Scientist: The target is a LuxR family transcriptional regulator from Burkholderiaceae, possibly just one domain of it, and the binder is a 76-residue minibinder.

Target sequence: MEADRPPAIDTSFLCAAFGLTRREAALAALLARGDDLRLAARQLNIEIGTARGYLKQVLAKTDTHRQAELVAFLLRGGLQPVGLRSRGSA

Starting design: SSEDEFLIEMVERALHKKNEEEMERSILNIFSGFIKYYRPPDEELIEKLYEVIKKNSEDLADRAISKLIEMIKAAQ

This is the structural model for those sequences.
């Protein structure tokens, strides 16, 4: 029963690199896999208003200004599955 | 290379923090996370990081790169 496997990006990395809280990092990871904010809020079992507050903090802490910019930035950071890093040839 | 560009971009964004102390703290967190999650930067990347940080402050670049080198040695 593995329904809760997290996105490819390591939330511990996000906490360490950007000073995000665990909830902020979880939100960022969900958005980076393509969830819109409402779906991410549902996955985190929080209200949309709370999710907007977390997103605001994530944007500030990563120095990004819009959700689309945040997602593009994180995707450049390798949202590759673990074990597939450095497969970019071919 | 895309991982290299990501590291550089993370550092560039950290240079928008309010003061050098917050910049340095963010940069060192980014270095630690990158080494742990990806790999230690090679010499070419270290030089690029130095140049990026130096545009903001040469003293900050000296301190941050010195600590990066220490982190790389500790990871070996």
């Amino acid at each position: 029963m593995e329904a809760d496997r997290p996105p490819a990006i390591d939330t511990s990395f996000l906490c360490a690199a950007f000073g995000l809280t665990r909830r902020e990092a979880a939100l960022a990871a969900l958005l980076a896999r393509g969830d819109d904010l409402r779906l991410a809020a549902r996955q985190l079992n929080i209200e949309i208003g709370t999710a907007r507050g977390y997103l605001k903090q994530v944007l500030a802490k990563t120095d990004t200004h819009r959700q689309a910019e945040l997602v593009a930035f994180l995707l450049r950071g390798g949202l590759q599955p673990v074990g597939l890093r450095s497969r970019g040839s071919a | 290379s895309s991982e290299d560009e990501f590291l550089i971009e993370m550092v560039e964004r950290a240079l928008h923090k309010k003061n050098e102390e917050e910049m340095e703290r963010s940069i060192l967190n980014i270095f630690s996370g990158f080494i742990k999650y990806y790999r230690p930067p090679d010499e070419e990347l270290i030089e690029k990081l130095y140049e990026v940080i130096k545009k903001n402050s040469e003293d900050l670049a000296d301190r941050a790169i010195s600590k990066l080198i220490e982190m790389i040695k500790a990871a070996q």

How does this design sit on the target?

Colleague: The prediction cannot place it with confidence, so there are no reliable contacts to describe. All the structures and binding effects here come from computation, and none from measurement.

Scientist: The first round changes Y to I at position 38, in the binder's second helix, where the tyrosine has no defined partner. What happens?

Colleague: Predicted affinity rises, and this becomes the parent sequence, the one that further substitutions build on. The binder now takes a definite position, with I38 grazing target F13. A smaller, nonpolar side chain may fit more easily, though so light a contact hardly explains the change.

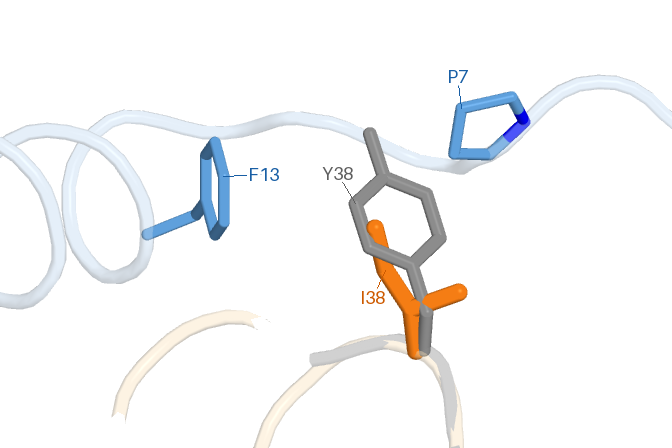
Y to I at position 38, with the old binder overlaid on the new pose, the old side chain gray, the new one orange, and target P7 and F13 blue. In every panel, a dashed line is a polar contact in that particular model; some don't hold up in repeat predictions, and the text doesn't count them.

Scientist: Next come S to T at position 2, F to K at 6, E to I at 9 and R to L at 13, together. What do the old residues touch?

Colleague: Binder S2, in a loop, brushes target R5. In the first helix, F6 rests on target F13, F73 and G77, while E9 lies against target F73 and forms a salt bridge with R76. Binder R13 contacts target D63 and F73, hydrogen-bonds to the D63 backbone and pairs with E69, close to the like charge of R76.

The variant is predicted to bind far more weakly and is dropped. It has no reliable placement. Losing an aromatic ring and the charge pairs could be responsible, but this round cannot separate the effects.

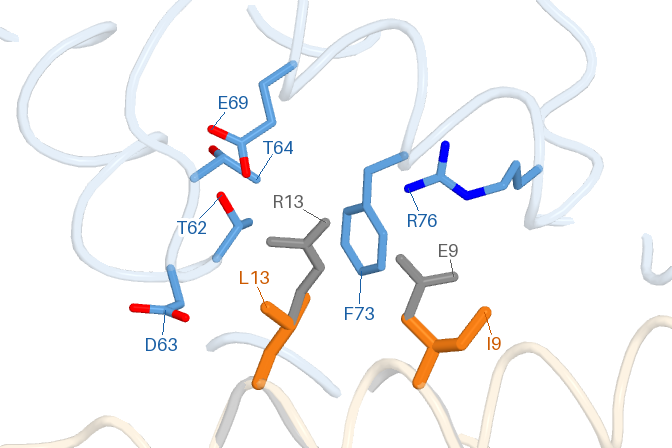
R to L at position 13 and E to I at 9, overlaid on the earlier pose, with target D63, E69, F73 and R76.

Scientist: Binder I30, in the second helix, just reaches target A17. What about I to F at position 30?

Colleague: That is predicted to diminish binding, so isoleucine stays. The binder's position becomes uncertain, perhaps because the rigid ring needs more room than this spot offers.

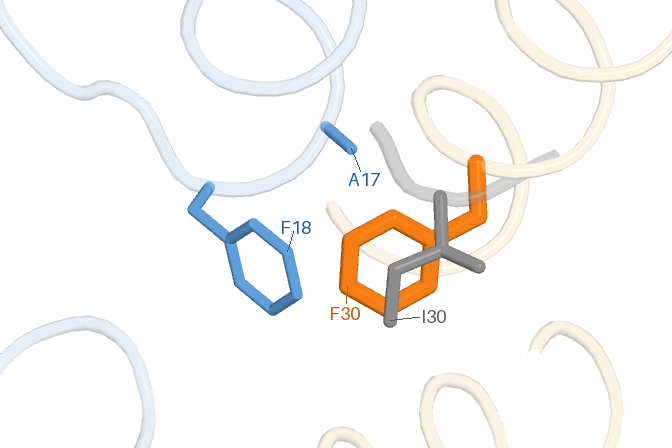
I to F at position 30, beside target A17 and F18.

Scientist: And E to K at position 3? That glutamate, in the binder's opening loop, lightly touches target R5.

Colleague: By the model, the variant is more likely to bind, and K3 is carried forward. The lysine donates a hydrogen bond to the backbone of target G77. An ionized glutamate cannot do that, which may contribute, although the reversed charge could matter in itself.

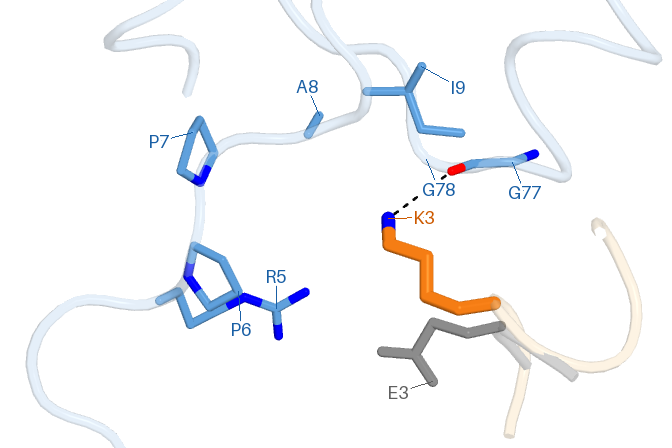
E to K at position 3, with target residues including R5 and G77.

Scientist: In the binder's second helix, G33 skims target F13, A16 and A17. What does G to A at position 33 do?

Colleague: Predicted affinity rises sharply, and A33 joins the parent sequence. It now sits snugly against those same residues. The added methyl group probably fills a shallow nonpolar gap, and alanine also favors a helix more than flexible glycine does.

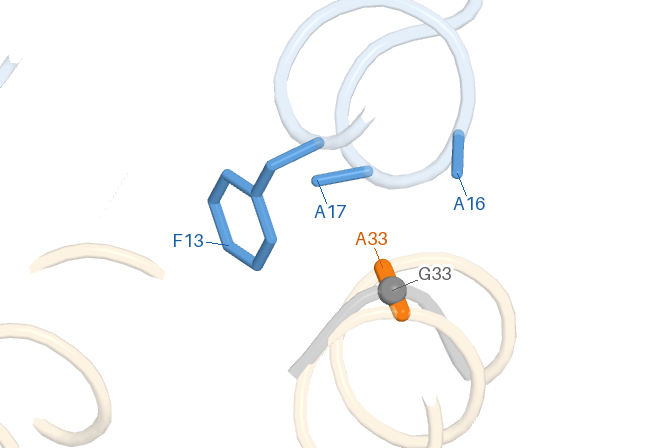
G to A at position 33, facing target F13, A16 and A17.

Scientist: The next round combines S to I at position 2, E to Q at 12, F to W at 34 and Y to F at 37. Binder S2 and E12 have no consistent partner at this point. In the second helix, F34 grazes target F13, and Y37 leans on target S12 and F13.

Colleague: The combination is predicted to bind more tightly, and all four are kept. Binder I2 settles against target P7 and A8, and W34 makes fuller contact with target F13. Binder F37 keeps the tyrosine's partners, Q12 remains unengaged, and F6 loses its packing against target F13. Added nonpolar contact plausibly helps, but no single substitution can take the credit.

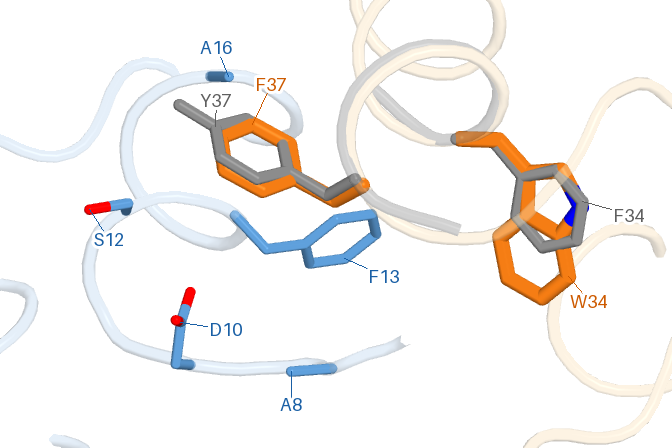
Y to F at position 37 and F to W at 34, with target residues including S12 and F13.

Scientist: What about E to M at position 9, where the glutamate touches target F73 and pairs with R76?

Colleague: It is predicted to diminish binding greatly, so E9 stays. Methionine lies against target F73 and R76 but cannot form a salt bridge. Binder E5 pairs with R76 instead, while binder R13 no longer rests on target D63 or sits close to R76. The replacement bridge apparently does not compensate, suggesting that the location of the negative charge matters.

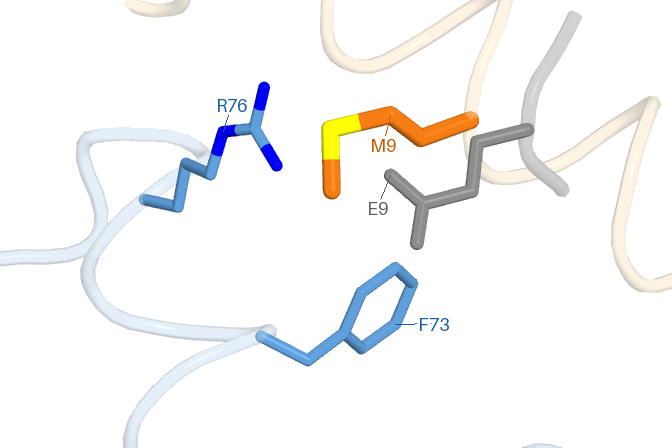
E to M at position 9, beside target F73 and R76.

Scientist: Binder S26, in the second helix, makes glancing contact with target A17. How does S to A at position 26 fare?

Colleague: Predicted affinity falls, and serine is retained. Alanine touches A17 just as lightly, so the contacts do not explain the loss.

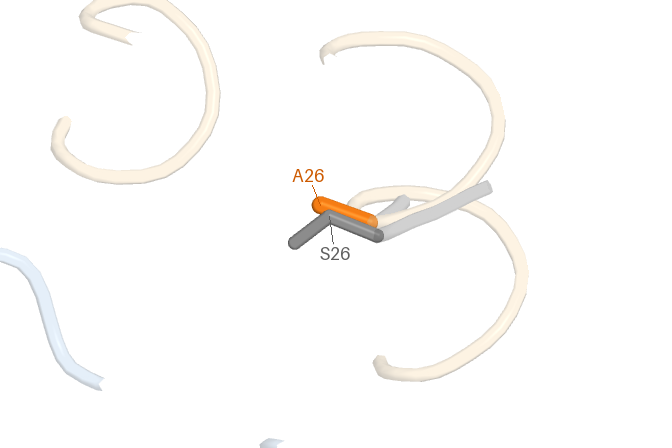
S to A at position 26, with no target residue near enough to draw.

Scientist: Then I to V at position 30, where the isoleucine still brushes target A17?

Colleague: The model makes this variant less likely to bind, and it is set aside. Valine also brushes A17. The hydrogen bond from binder K3 to the target's G77 backbone, which has lapsed in the parent sequence, returns without rescuing it. Since phenylalanine also does worse, isoleucine may offer the best-fitting size, though the contacts show little of that.

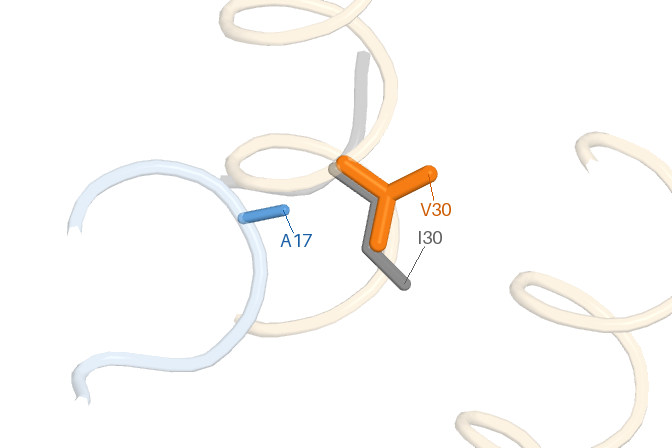
I to V at position 30, beside target A17.

Scientist: Now take R to T at position 13, I to K at 30, A to V at 33 and I to M at 38. Binder R13 engages target D63, E69 and F73, and I30 grazes target A17. Binder A33 nestles against target F13, A16 and A17, and I38 now rests on target A8.

Colleague: Predicted affinity falls steeply, and none is kept. The binder can no longer be placed with confidence. Lost polar contacts, a charge beside nonpolar surface or crowding at position 33 could each contribute.

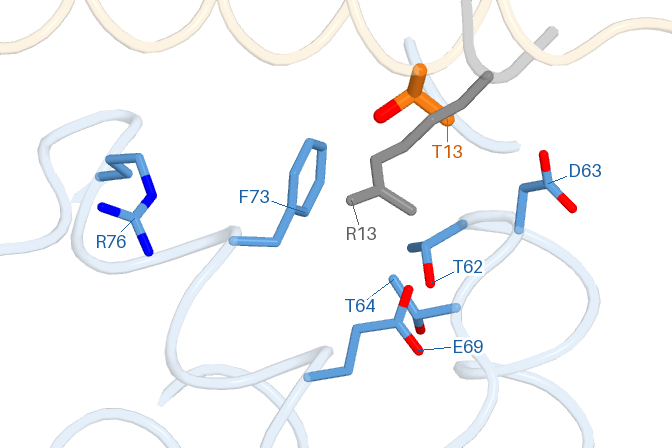
R to T at position 13, with target residues including D63, E69 and F73.

Scientist: What of Y to R at position 50, in the binder's third helix? The tyrosine has no lasting contact with the target.

Colleague: Predicted binding is about the same, and the parent sequence keeps Y50. Arginine finds no partner either, so the position probably lies outside the interface.

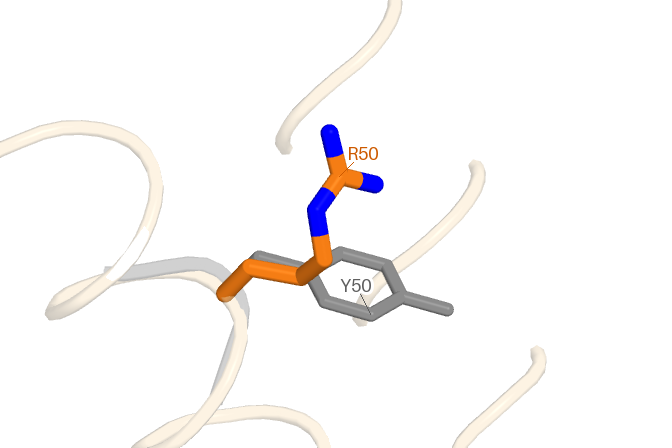
Y to R at position 50, with no target residue close enough to show.

Scientist: Next is R to L at position 13 on its own. The arginine bonds to the target's D63 backbone, pairs with E69 and lies against D63 and F73.

Colleague: This variant is much less likely to bind, by the model, so R13 remains. Leucine keeps only the contact with target F73. Binder H16 also loses its hydrogen bond to target D63, although binder E9 gains packing against target R76. Leucine can seemingly imitate arginine's hydrocarbon stem, but offers nothing in place of its charged, hydrogen-bonding tip.

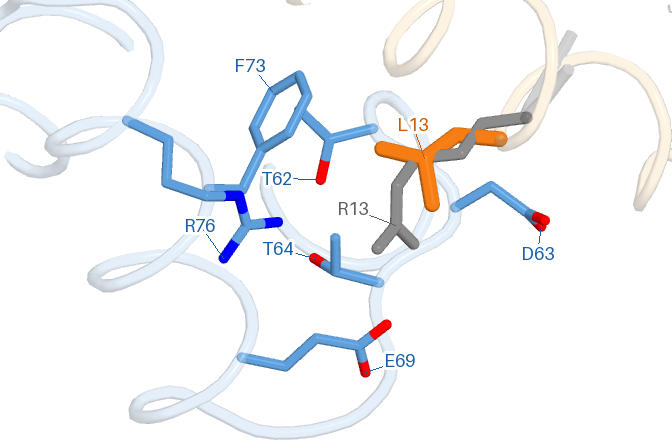
R to L at position 13, with target D63, E69, F73 and R76.

Scientist: Binder H16, in the first helix, both touches and hydrogen-bonds to target D63. What follows from H to N at position 16?

Colleague: Predicted affinity is essentially unchanged, and histidine stays. Asparagine reproduces both interactions with D63, which suggests that a suitable polar group matters more here than the ring.

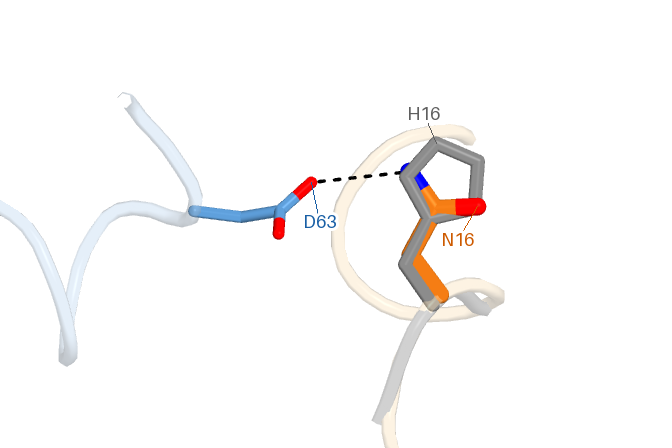
H to N at position 16, beside target D63.

Scientist: And R to I at position 13, starting from the same arginine contacts with target D63, E69 and F73?

Colleague: The design is predicted to bind much more weakly and is discarded. Isoleucine fits against target T62, D63 and F73, but the salt bridge and backbone hydrogen bond are gone. Binder I2 gains contact with target G77, while H16 loses its packing on target D63. As with leucine, nonpolar contact appears to be a poor trade for arginine's polar interactions.

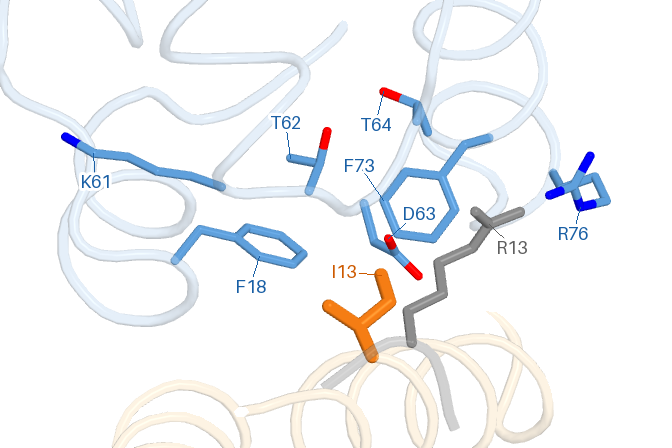
R to I at position 13, with target residues including T62, D63 and F73.

Scientist: Binder I38 sits against target A8. What does I to V at position 38 do?

Colleague: The substitution is predicted to diminish binding, so I38 is retained. Valine loses the A8 contact and only skims target F13. Being one carbon smaller, it may fall short of a surface that isoleucine reaches, whereas the original tyrosine may be too bulky or polar.

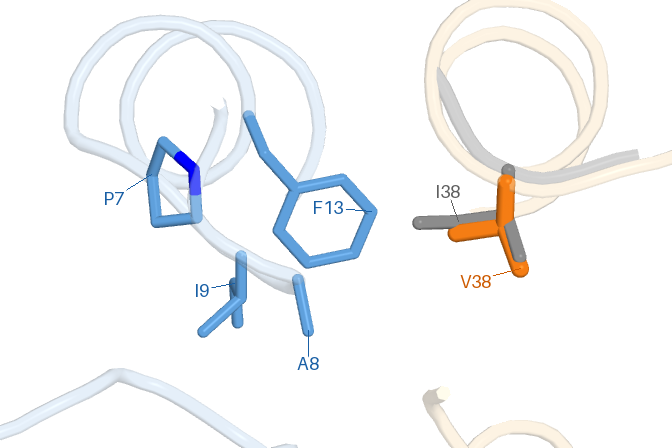
I to V at position 38, with target P7, A8, I9 and F13.

Scientist: Another round joins F to K at position 6, E to M at 9, R to L at 13 and K to R at 36. Binder F6 now lies against target I9, F73, R76 and G77. Binder E9 and R13 hold their salt bridges and flank target F73, while K36, in the second helix, has no regular partner.

Colleague: Together they make binding far less likely, by the model, and the parent sequence stands. No dependable arrangement emerges. The substitutions at 9 and 13 are each very costly alone and could account for this, so it says little about positions 6 and 36.

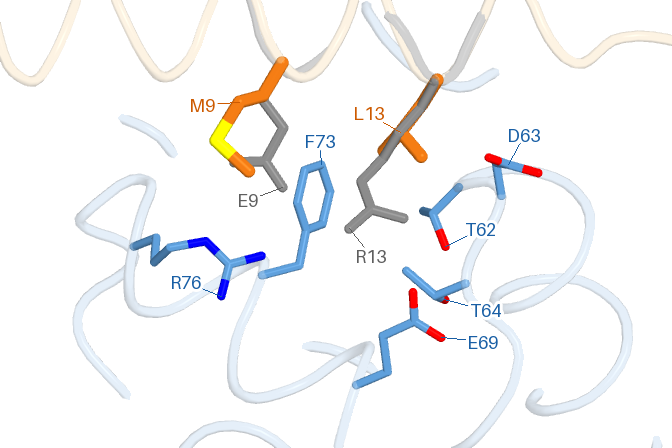
R to L at position 13 and E to M at 9, overlaid on the earlier pose, with target D63, E69, F73 and R76.

Scientist: What about E to W at position 9, replacing the glutamate that touches target F73 and bridges to R76?

Colleague: Predicted affinity falls a long way, and E9 is kept. Tryptophan rests against F73 and R76 without the salt bridge. Binder R13 is no longer close to the like charge of target R76, but any relief seems insufficient. Methionine and tryptophan both make contact and both fare badly, pointing to glutamate's charge as the valuable feature.

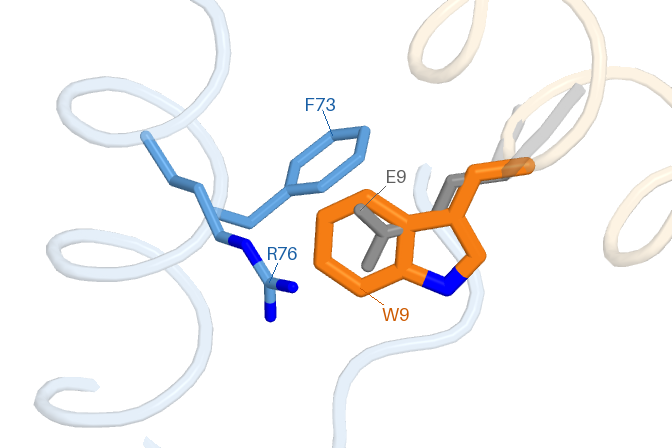
E to W at position 9, beside target F73 and R76.

Scientist: Which design comes out best overall?

Colleague: The parent sequence from the sixth round, carrying I2, K3, Q12, A33, W34, F37 and I38. Its interface is modelled with confidence, and it is predicted to bind far more tightly than the starting design.

Final design: SIKDEFLIEMVQRALHKKNEEEMERSILNIFSAWIKFIRPPDEELIEKLYEVIKKNSEDLADRAISKLIEMIKAAQ

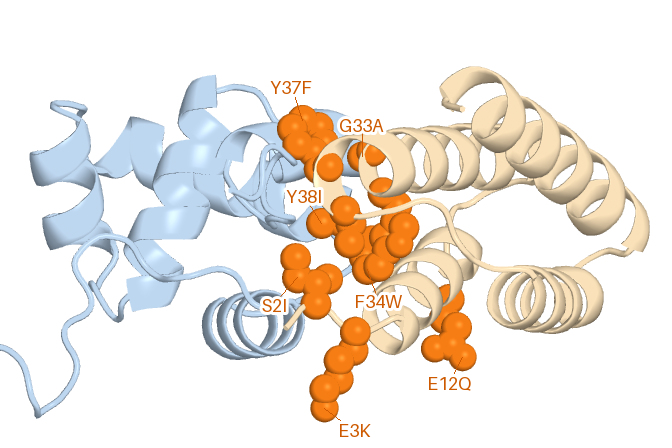
The whole final complex, with the target pale blue, the binder pale orange and side chains that differ from the start as orange spheres.

Scientist: So what does this target want from a binder?

Colleague: The predictions favor nonpolar packing around target F13 and F73, bordered by well-placed charges. On the binder's first helix, that means glutamate at 9 for target R76, and arginine at 13 for target E69 and the D63 backbone. Either histidine or asparagine at 16 serves target D63. Binder F6 and M10 cover target F73, with M10 also reaching target F13 and F18, though neither position is tested alone.

On the second helix, they favor a small alanine at 33 against target F13, A16 and A17, and isoleucine at 38 against target A8. Aromatic rings at 34 and 37 meet target F13, and the loop's I2 meets target P7 and A8, though their benefit is predicted only as part of a group.

Above all, the predictions argue against trading the charges at binder positions 9 and 13 for hydrophobic side chains. They also disfavor glycine at 33, tyrosine or valine at 38, phenylalanine or valine at 30, and alanine at 26, so even a position with only faint target contact is not necessarily free to change.